Substitutions in a minibinder against NusA

The target is the probable transcription termination protein NusA from a Candidatus Woesearchaeota archaeon.

Target sequence: MSKLKYDSDSMKLITLFESMTGAKVKDCITNEKIIFIIGENDMGKAIGKNGANIKRMENKLRKKVKLVEFSSDVLQFVKNIVYPAEILDVRQENEGIIIHAKDTHARAMLIGRERKNINHLSGIVRRHFDIKEIKVE

Starting binder sequence: MRRRIRRIRRIIRRIRRRVRRLREEFEENPDYAKVLRLVADAERVIENPGERGGYIIYMLRWMAGEDLDEELIEDLEELADLLEELLEEAEQ

Co-folded model of the target and the binder:
Amino acid sequence: MSKLKYDSDSMKLITLFESMTGAKVKDCITNEKIIFIIGENDMGKAIGKNGANIKRMENKLRKKVKLVEFSSDVLQFVKNIVYPAEILDVRQENEGIIIHAKDTHARAMLIGRERKNINHLSGIVRRHFDIKEIKVE
Amino acid sequence: MRRRIRRIRRIIRRIRRRVRRLREEFEENPDYAKVLRLVADAERVIENPGERGGYIIYMLRWMAGEDLDEELIEDLEELADLLEELLEEAEQ
Repeated sequence: MSKLKYDSDSMKLITLFESMTGAKVKDCITNEKIIFIIGENDMGKAIGKNGANIKRMENKLRKKVKLVEFSSDVLQFVKNIVYPAEILDVRQENEGIIIHAKDTHARAMLIGRERKNINHLSGIVRRHFDIKEIKVE
Repeated sequence: MRRRIRRIRRIIRRIRRRVRRLREEFEENPDYAKVLRLVADAERVIENPGERGGYIIYMLRWMAGEDLDEELIEDLEELADLLEELLEEAEQ
């Protein structure tokens, strides 16, 4: 937590999101899509009645917005990030995380072309947890 | 409310049939598995519309923005709309 730094654009997005929704935002990852990491128990505020807050935010930013609930349990946090991907479980081995995918297609999706998705997932998780690596089985 | 639930279930069945056909005819799109999981979660919203209902509606619309078959996109959006109406009725 104390090691987490935000650039200027991320800080502006976090401030805007918190002011529009009342939800606490732990992190904002900007890429083609914008990902807000929402504080535990604040997903309801972030989503708004029937997704109204998300709709307003996407309209204002002209980008797709994904909401991910933070969890102090790293295994649950990983599950939250990959939802709705089909997985059997997530477990910790040594200093790494292993995702047990449901099948070959789910595994391929979790890894992504040129490992894009798994590297993105690892980047998010390592901002908040001291883990060595994330693998998919 | 009963009539709306029957429509929701019919759309869910249509989405499942459409995904099955698409997987048989084409190389599997990784997003089809995501659609199937979202639809299963949407079905649970009918029985327990708690806080998760709004998130499922959001995720359906989010998925409809992906590069999917156009008829599948339309079905996902219709499902989201019907679930939204269901939740609004449940609040009253």

Every structure and outcome here is a computed prediction, and none comes from an experiment.

We begin with K34P+L38W+R61K, which is predicted to destabilize the complex. In the parent, the binder's loop residue K34 touches the target's P84 and M109, L38 on helix 2 rests against the target's Y83 and P84, and R61 on helix 3 sits near the target's K55. The variant cannot be placed reliably, so we have no new contacts to inspect. Proline restricts the backbone and tryptophan needs far more room than leucine, but we cannot single out a cause.

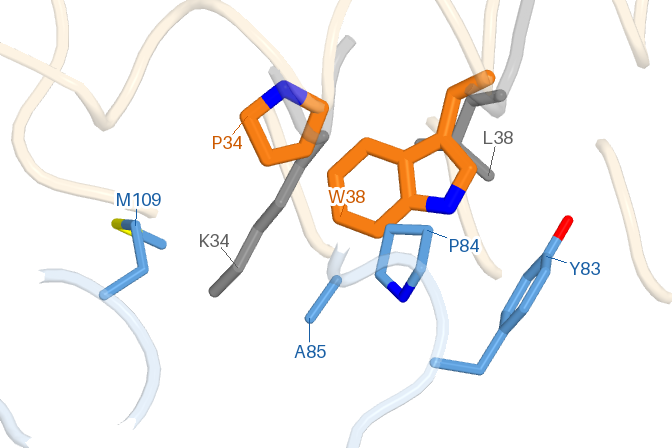
L38W and K34P near the target's Y83, P84, A85 and M109, with old side chains in gray, new ones in orange and target residues in blue. Dashes in these pictures mark polar contacts in a single prediction; the text goes by what most predictions agree on, which may be fewer bonds.

With D41Y, the modelled interface deteriorates. The binder's D41, on helix 2, lies against the target's Y83 and hydrogen bonds to it. With tyrosine here, the binder's position becomes uncertain. A large ring probably cannot reproduce the bond made by a short carboxylate.

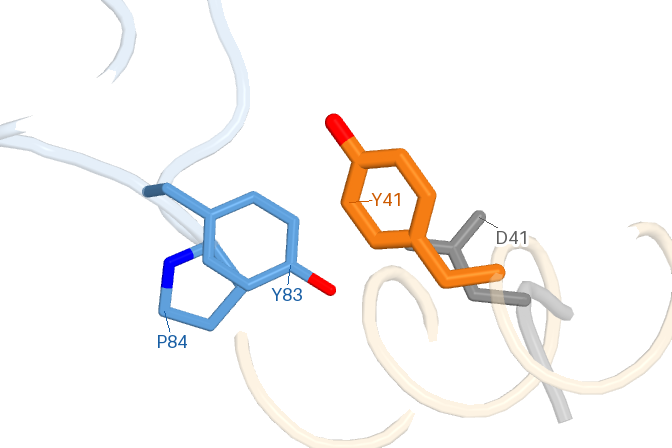
D41Y beside the target's Y83 and P84.

Next comes E28R+P30A+M63R, predicted to destabilize the complex. The binder's loop residues E28 and P30 lean on the target's H105 and M109, respectively, while M63 on helix 3 has no lasting partner. No dependable arrangement emerges for the variant. It adds positive charge and loosens a loop at once, and we cannot separate those effects.

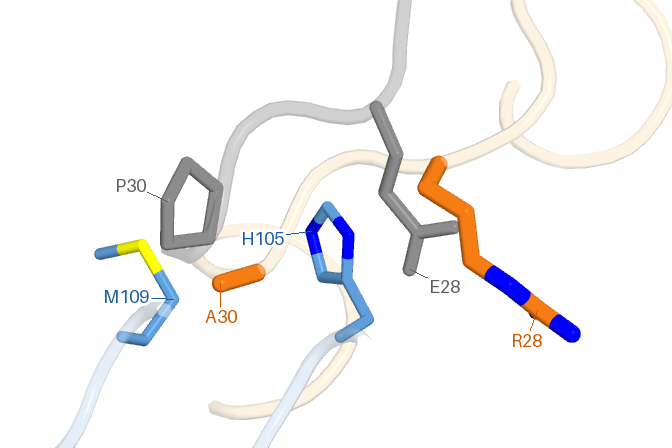
P30A and E28R with the target's H105 and M109.

M63Q on its own leaves the modelled interface essentially unchanged. Where methionine has no steady contact, glutamine just grazes the target's P84, and the binder's Y58 picks up the target's I47. Position 63 seems peripheral enough to accept a neutral polar side chain. We keep the parent.

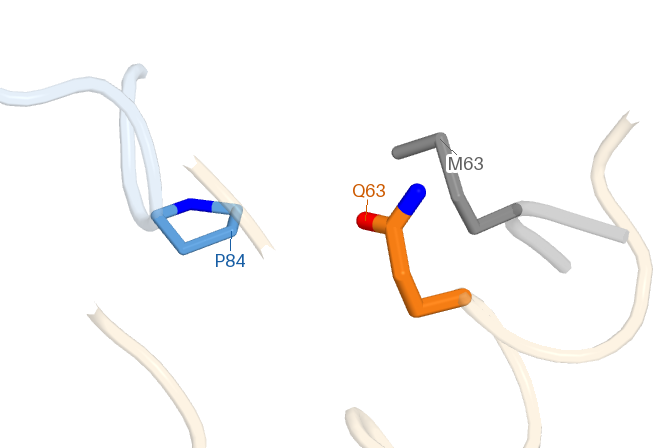
M63Q near the target's P84.

D41E is predicted to destabilize the complex. Glutamate keeps the charge of the aspartate that bonds to the target's Y83 and adds only one methylene, yet the binder no longer settles into a trustworthy position. Together with the tyrosine result, this suggests that the site needs a particular reach, and that negative charge alone is insufficient.

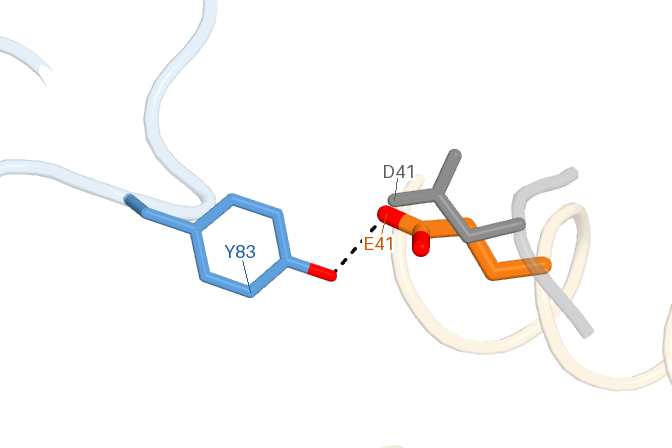
D41E next to the target's Y83.

For R61E, the predicted stability stays about the same. The binder's arginine sits close to the target's K55, positive against positive, and glutamate turns that pairing into a salt bridge. It looks attractive, but exposed charges are screened by water, which may explain why so little changes. The parent stays.

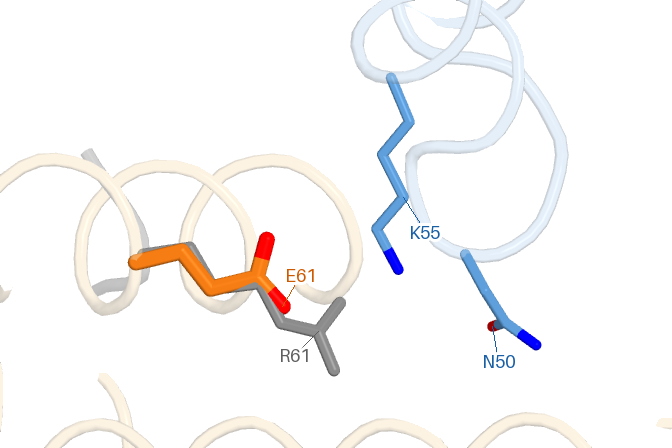
R61E with the target's N50 and K55.

L38V also makes no appreciable difference to the modelled interface. Valine meets the target's Y83 and P84 just as leucine does, and the binder's Y58 again gains the target's I47. A smaller branched side chain apparently covers this nonpolar patch well enough, but it is not carried forward.

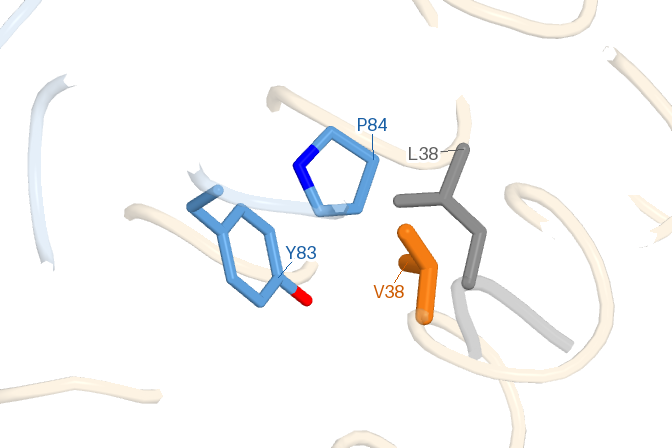
L38V against the target's Y83 and P84.

With G54E, the modelled interface improves greatly. The binder's glycine, in helix 3, lightly touches the target's I47, N50 and G51, and the glutamate brushes I47, G48, K49 and N50. The binder's Y58 gains the target's I47, but we have seen that happen without benefit. These light contacts do not explain so large an effect. Replacing glycine may steady the helix, and a negative charge may suit the loop bearing the target's K49. This variant becomes the parent.

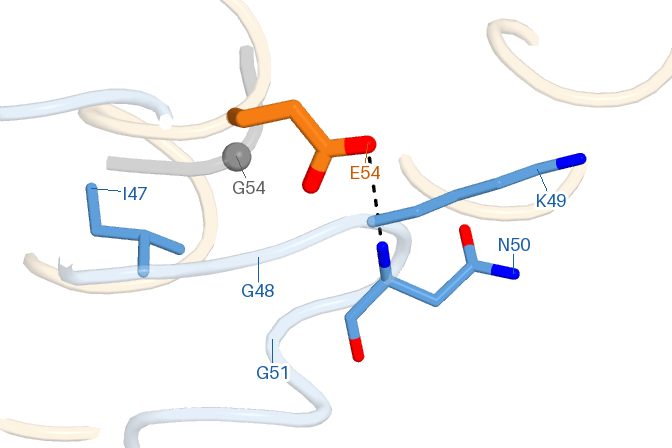
G54E beside the target's I47, G48, K49, N50 and G51.

On that background, E27K is predicted to destabilize the complex. The binder's E27 is a loop residue in glancing contact with the target's H105, and lysine finds no regular partner. So faint a contact hardly accounts for the result, although the charge reversal could disturb the loop or its electrostatic match with the target.

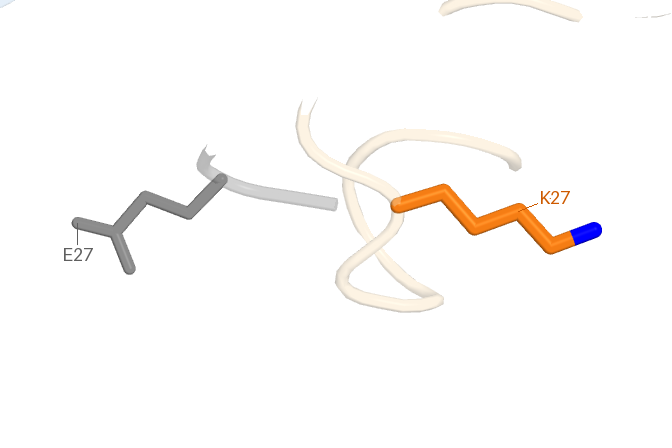
E27K, with the old binder laid onto the new pose and no target residue close enough to be drawn.

The modelled interface also deteriorates with W62T. In the current parent, this helix 3 tryptophan lies against K66, on a strand of the target. Threonine loses that contact, and a new one between the binder's E28 and the target's H105 does not compensate. A broad ring can cover the hydrocarbon stem of a lysine, whereas threonine is probably too short.

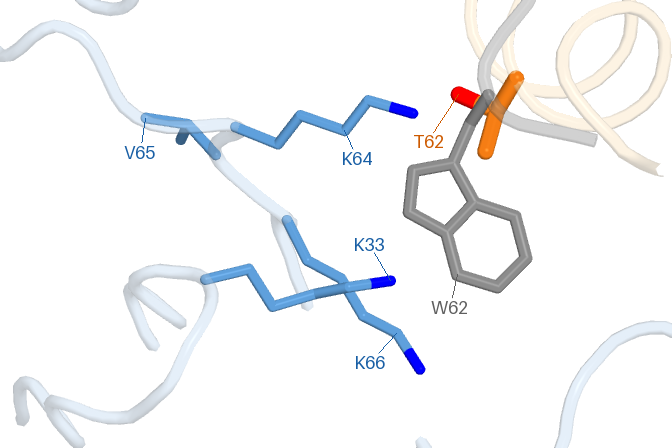
W62T near the target's K33, K64, V65 and K66.

L38M is predicted to destabilize the complex. Methionine reaches the same target residues as leucine, Y83 and P84, so the contacts alone offer no explanation. Since valine is tolerated in the earlier parent, we might infer that this spot prefers a compact, branched side chain to a long, flexible one.

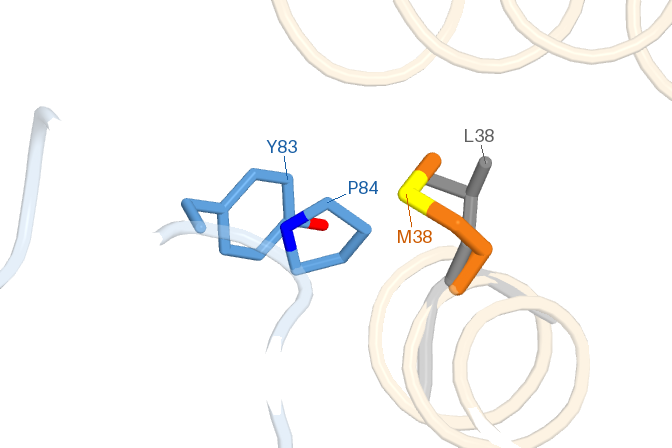
L38M against the target's Y83 and P84.

K34D has little effect on predicted stability. The binder's lysine now touches the target's P84 and A85, while aspartate keeps only P84. Elsewhere, the binder's R23 forms a salt bridge with the target's E86. The positive charge at position 34 seems dispensable, but reversing it brings no net benefit, and we retain the parent.

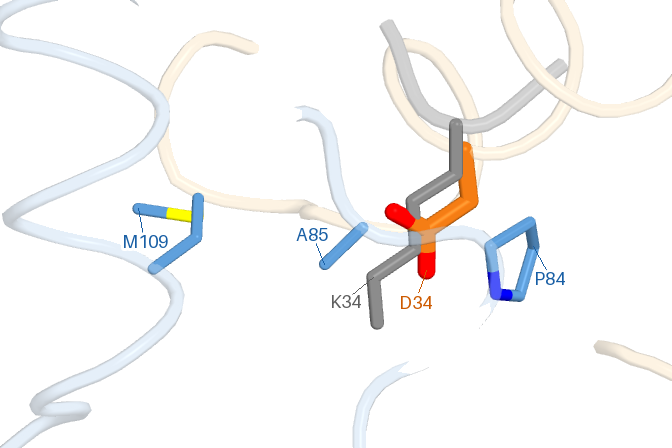
K34D with the target's P84, A85 and M109.

Under R37K+L38M+Y55M, the modelled interface deteriorates sharply. All three of these binder positions contact the target's Y83 in the parent. R37, on helix 2, also touches P84 and hydrogen bonds to the backbone of A85, while Y55, on helix 3, reaches the target's M43 and I47. The variant has no reliable placement. L38M is already unfavorable alone, and losing a guanidinium group and an aromatic ring plausibly adds to the cost.

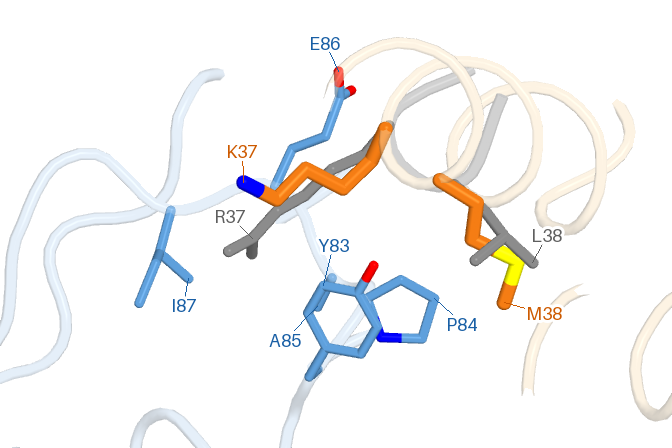
R37K and L38M beside the target's Y83, P84, A85, E86 and I87.

L38F+Y55F+E84A is predicted to destabilize the complex severely. It enlarges the binder side chain facing the target's Y83 and P84, removes the hydroxyl from the ring beside the target's M43 and I47, and shortens the helix 4 glutamate that meets the target's N50. How this variant sits remains unresolved. Crowding at position 38 is one possibility, but either of the other substitutions could matter too.

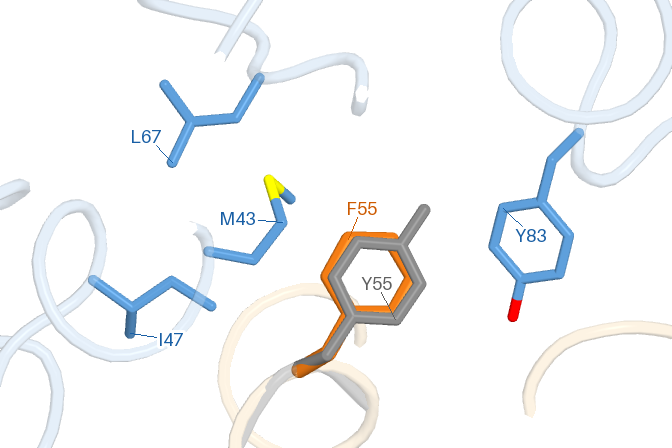
Y55F among the target's M43, I47, L67 and Y83.

With K34G, the modelled interface improves. Lysine's contacts with the target's P84 and A85 give way to glycine's light touch on P84 and M109. Meanwhile, the binder's R23 and A33 come against the target's H105, and its E28 hydrogen bonds to that histidine. Glycine allows backbone angles that lysine and aspartate disfavor, so it may let the loop settle toward H105. We take this variant as the parent.

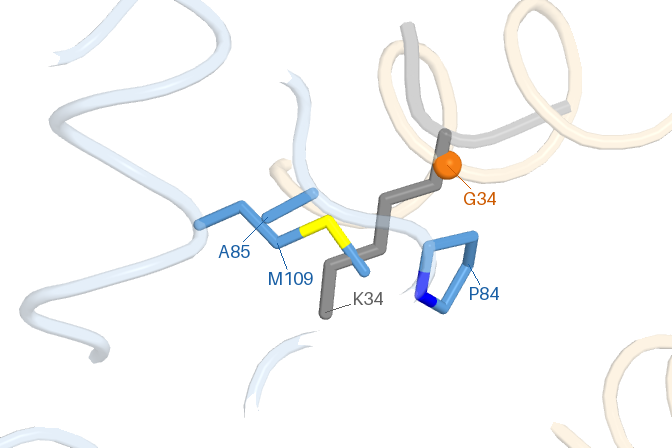
K34G near the target's P84, A85 and M109.

D41K+M59F+E88Q is predicted to destabilize the complex by a wide margin. In the parent, the binder's D41 and its helix 3 residue M59 both meet the target's Y83, and E88 on helix 4 hydrogen bonds to the target's N50. No credible arrangement is found for the variant. The earlier results at position 41 make the lysine a natural suspect, though a rigid ring at 59 or the lost charge at 88 may contribute.

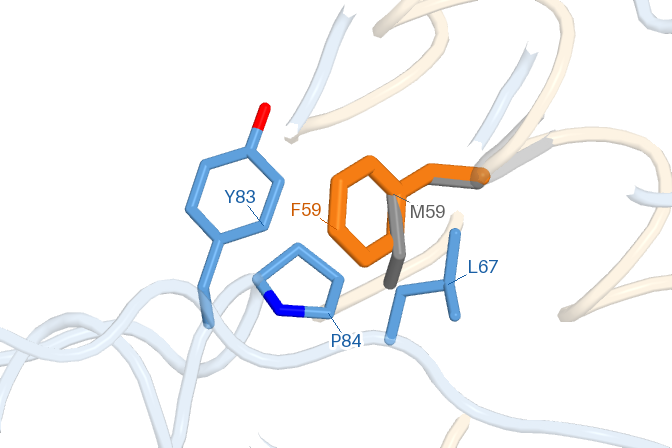
M59F with the target's L67, Y83 and P84.

P30H+Y32D+W62F is predicted to stabilize the complex. In the binder's loop, P30 only skims the target's A108 and M109, whereas H30 makes a backbone hydrogen bond with H105. Y32 has no persistent contact, but D32 also bonds to the target's H105, despite sitting near the like charge of its E86. Phenylalanine at 62 meets the target's K33, V65 and K66, where tryptophan meets only K66.

The neighbors shift as well. The binder's R23 forms a salt bridge with the target's E86, D31 reaches M109, and M63 reaches P84, while the binder's E28 loses its hydrogen bond to H105 and A33 loses its contact there. The gain could come from the loop, the smaller ring or both, and all three substitutions go into the parent.

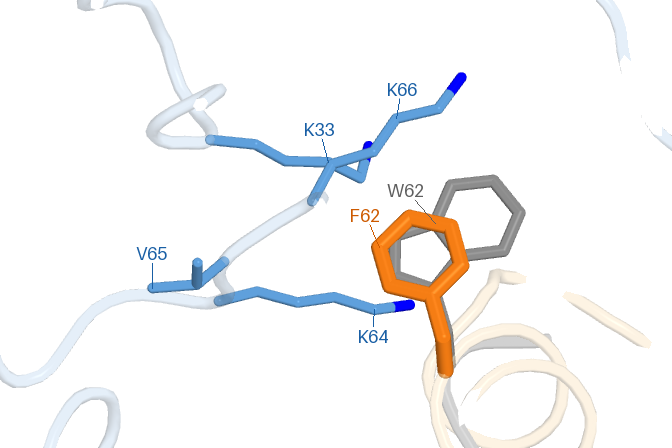
W62F beside the target's K33, K64, V65 and K66.

With R52L+Y55H+F62W, the modelled interface deteriorates markedly. The binder's R52, on helix 3, has only marginal contact with the target's Y83, but Y55 spans M43, I47 and Y83, and F62 covers K33, V65 and K66. The variant cannot be positioned with any certainty. Tryptophan at 62 is compatible with earlier parents, so suspicion falls on the smaller, more polar histidine in a largely nonpolar site, though nothing isolates it.

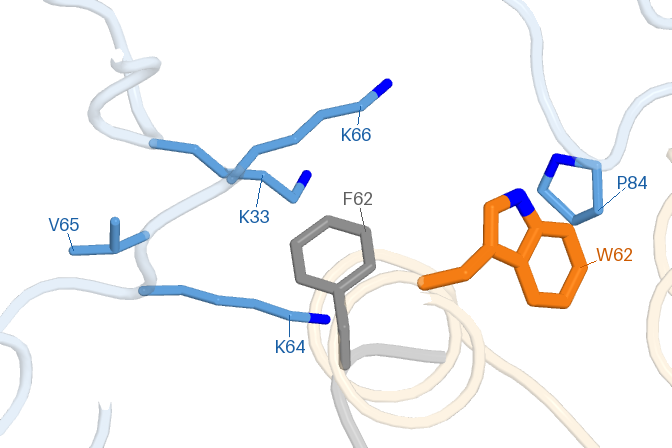
F62W with the target's K33, K64, V65, K66 and P84, with the variant laid onto the earlier design's pose.

The best design overall therefore carries P30H+Y32D+K34G+G54E+W62F. Its interface is modelled with confidence, and it is predicted to form a much more stable complex than the starting binder.

Final binder sequence: MRRRIRRIRRIIRRIRRRVRRLREEFEENHDDAGVLRLVADAERVIENPGERGEYIIYMLRFMAGEDLDEELIEDLEELADLLEELLEEAEQ

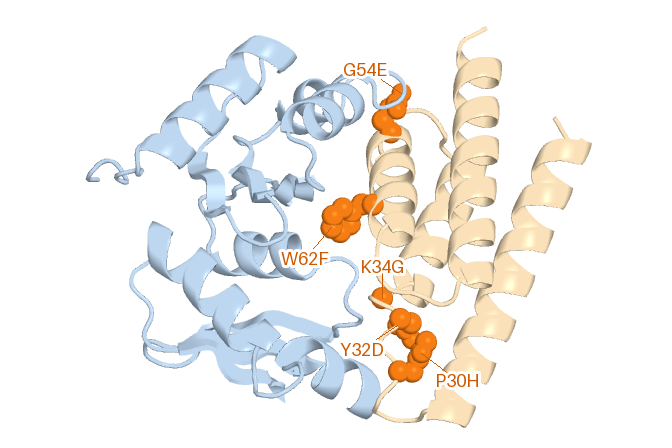
The whole final complex, with the target in pale blue, the binder in pale orange and the side chains that differ from the start as orange spheres.

So what does this target want? The predictions favor a close fit around its Y83 and P84. On the binder, that means a short aspartate at 41 to bond with Y83, a branched leucine or valine at 38, and retention of R37, which bonds to the target's A85 backbone, and of M59. Along helix 3, they favor aromatic rings: Y55 against the target's M43, I47 and Y83, Y58 against its I47, I54 and L67 with hydrogen bonds to the strand backbone, and phenylalanine at 62 over its K33, V65 and K66. The case for Y58 rests on contacts alone, and positions 37, 55 and 59 are changed only in combinations.

The largest predicted gain comes from glutamate at binder position 54, which in the final model hydrogen bonds to the target's N50 backbone. The binder's E84, E88 and E91 also face the target's K49 and N50. Near the target's H105, the predictions favor glycine at binder position 34 and, as part of a combined change, hydrogen bonding residues at 30 and 32.

They argue against longer side chains at binder positions 38 and 41, a small one at 62, lysine at 27, and combinations that replace Y55. And as R61E shows, an added salt bridge does not by itself raise predicted stability.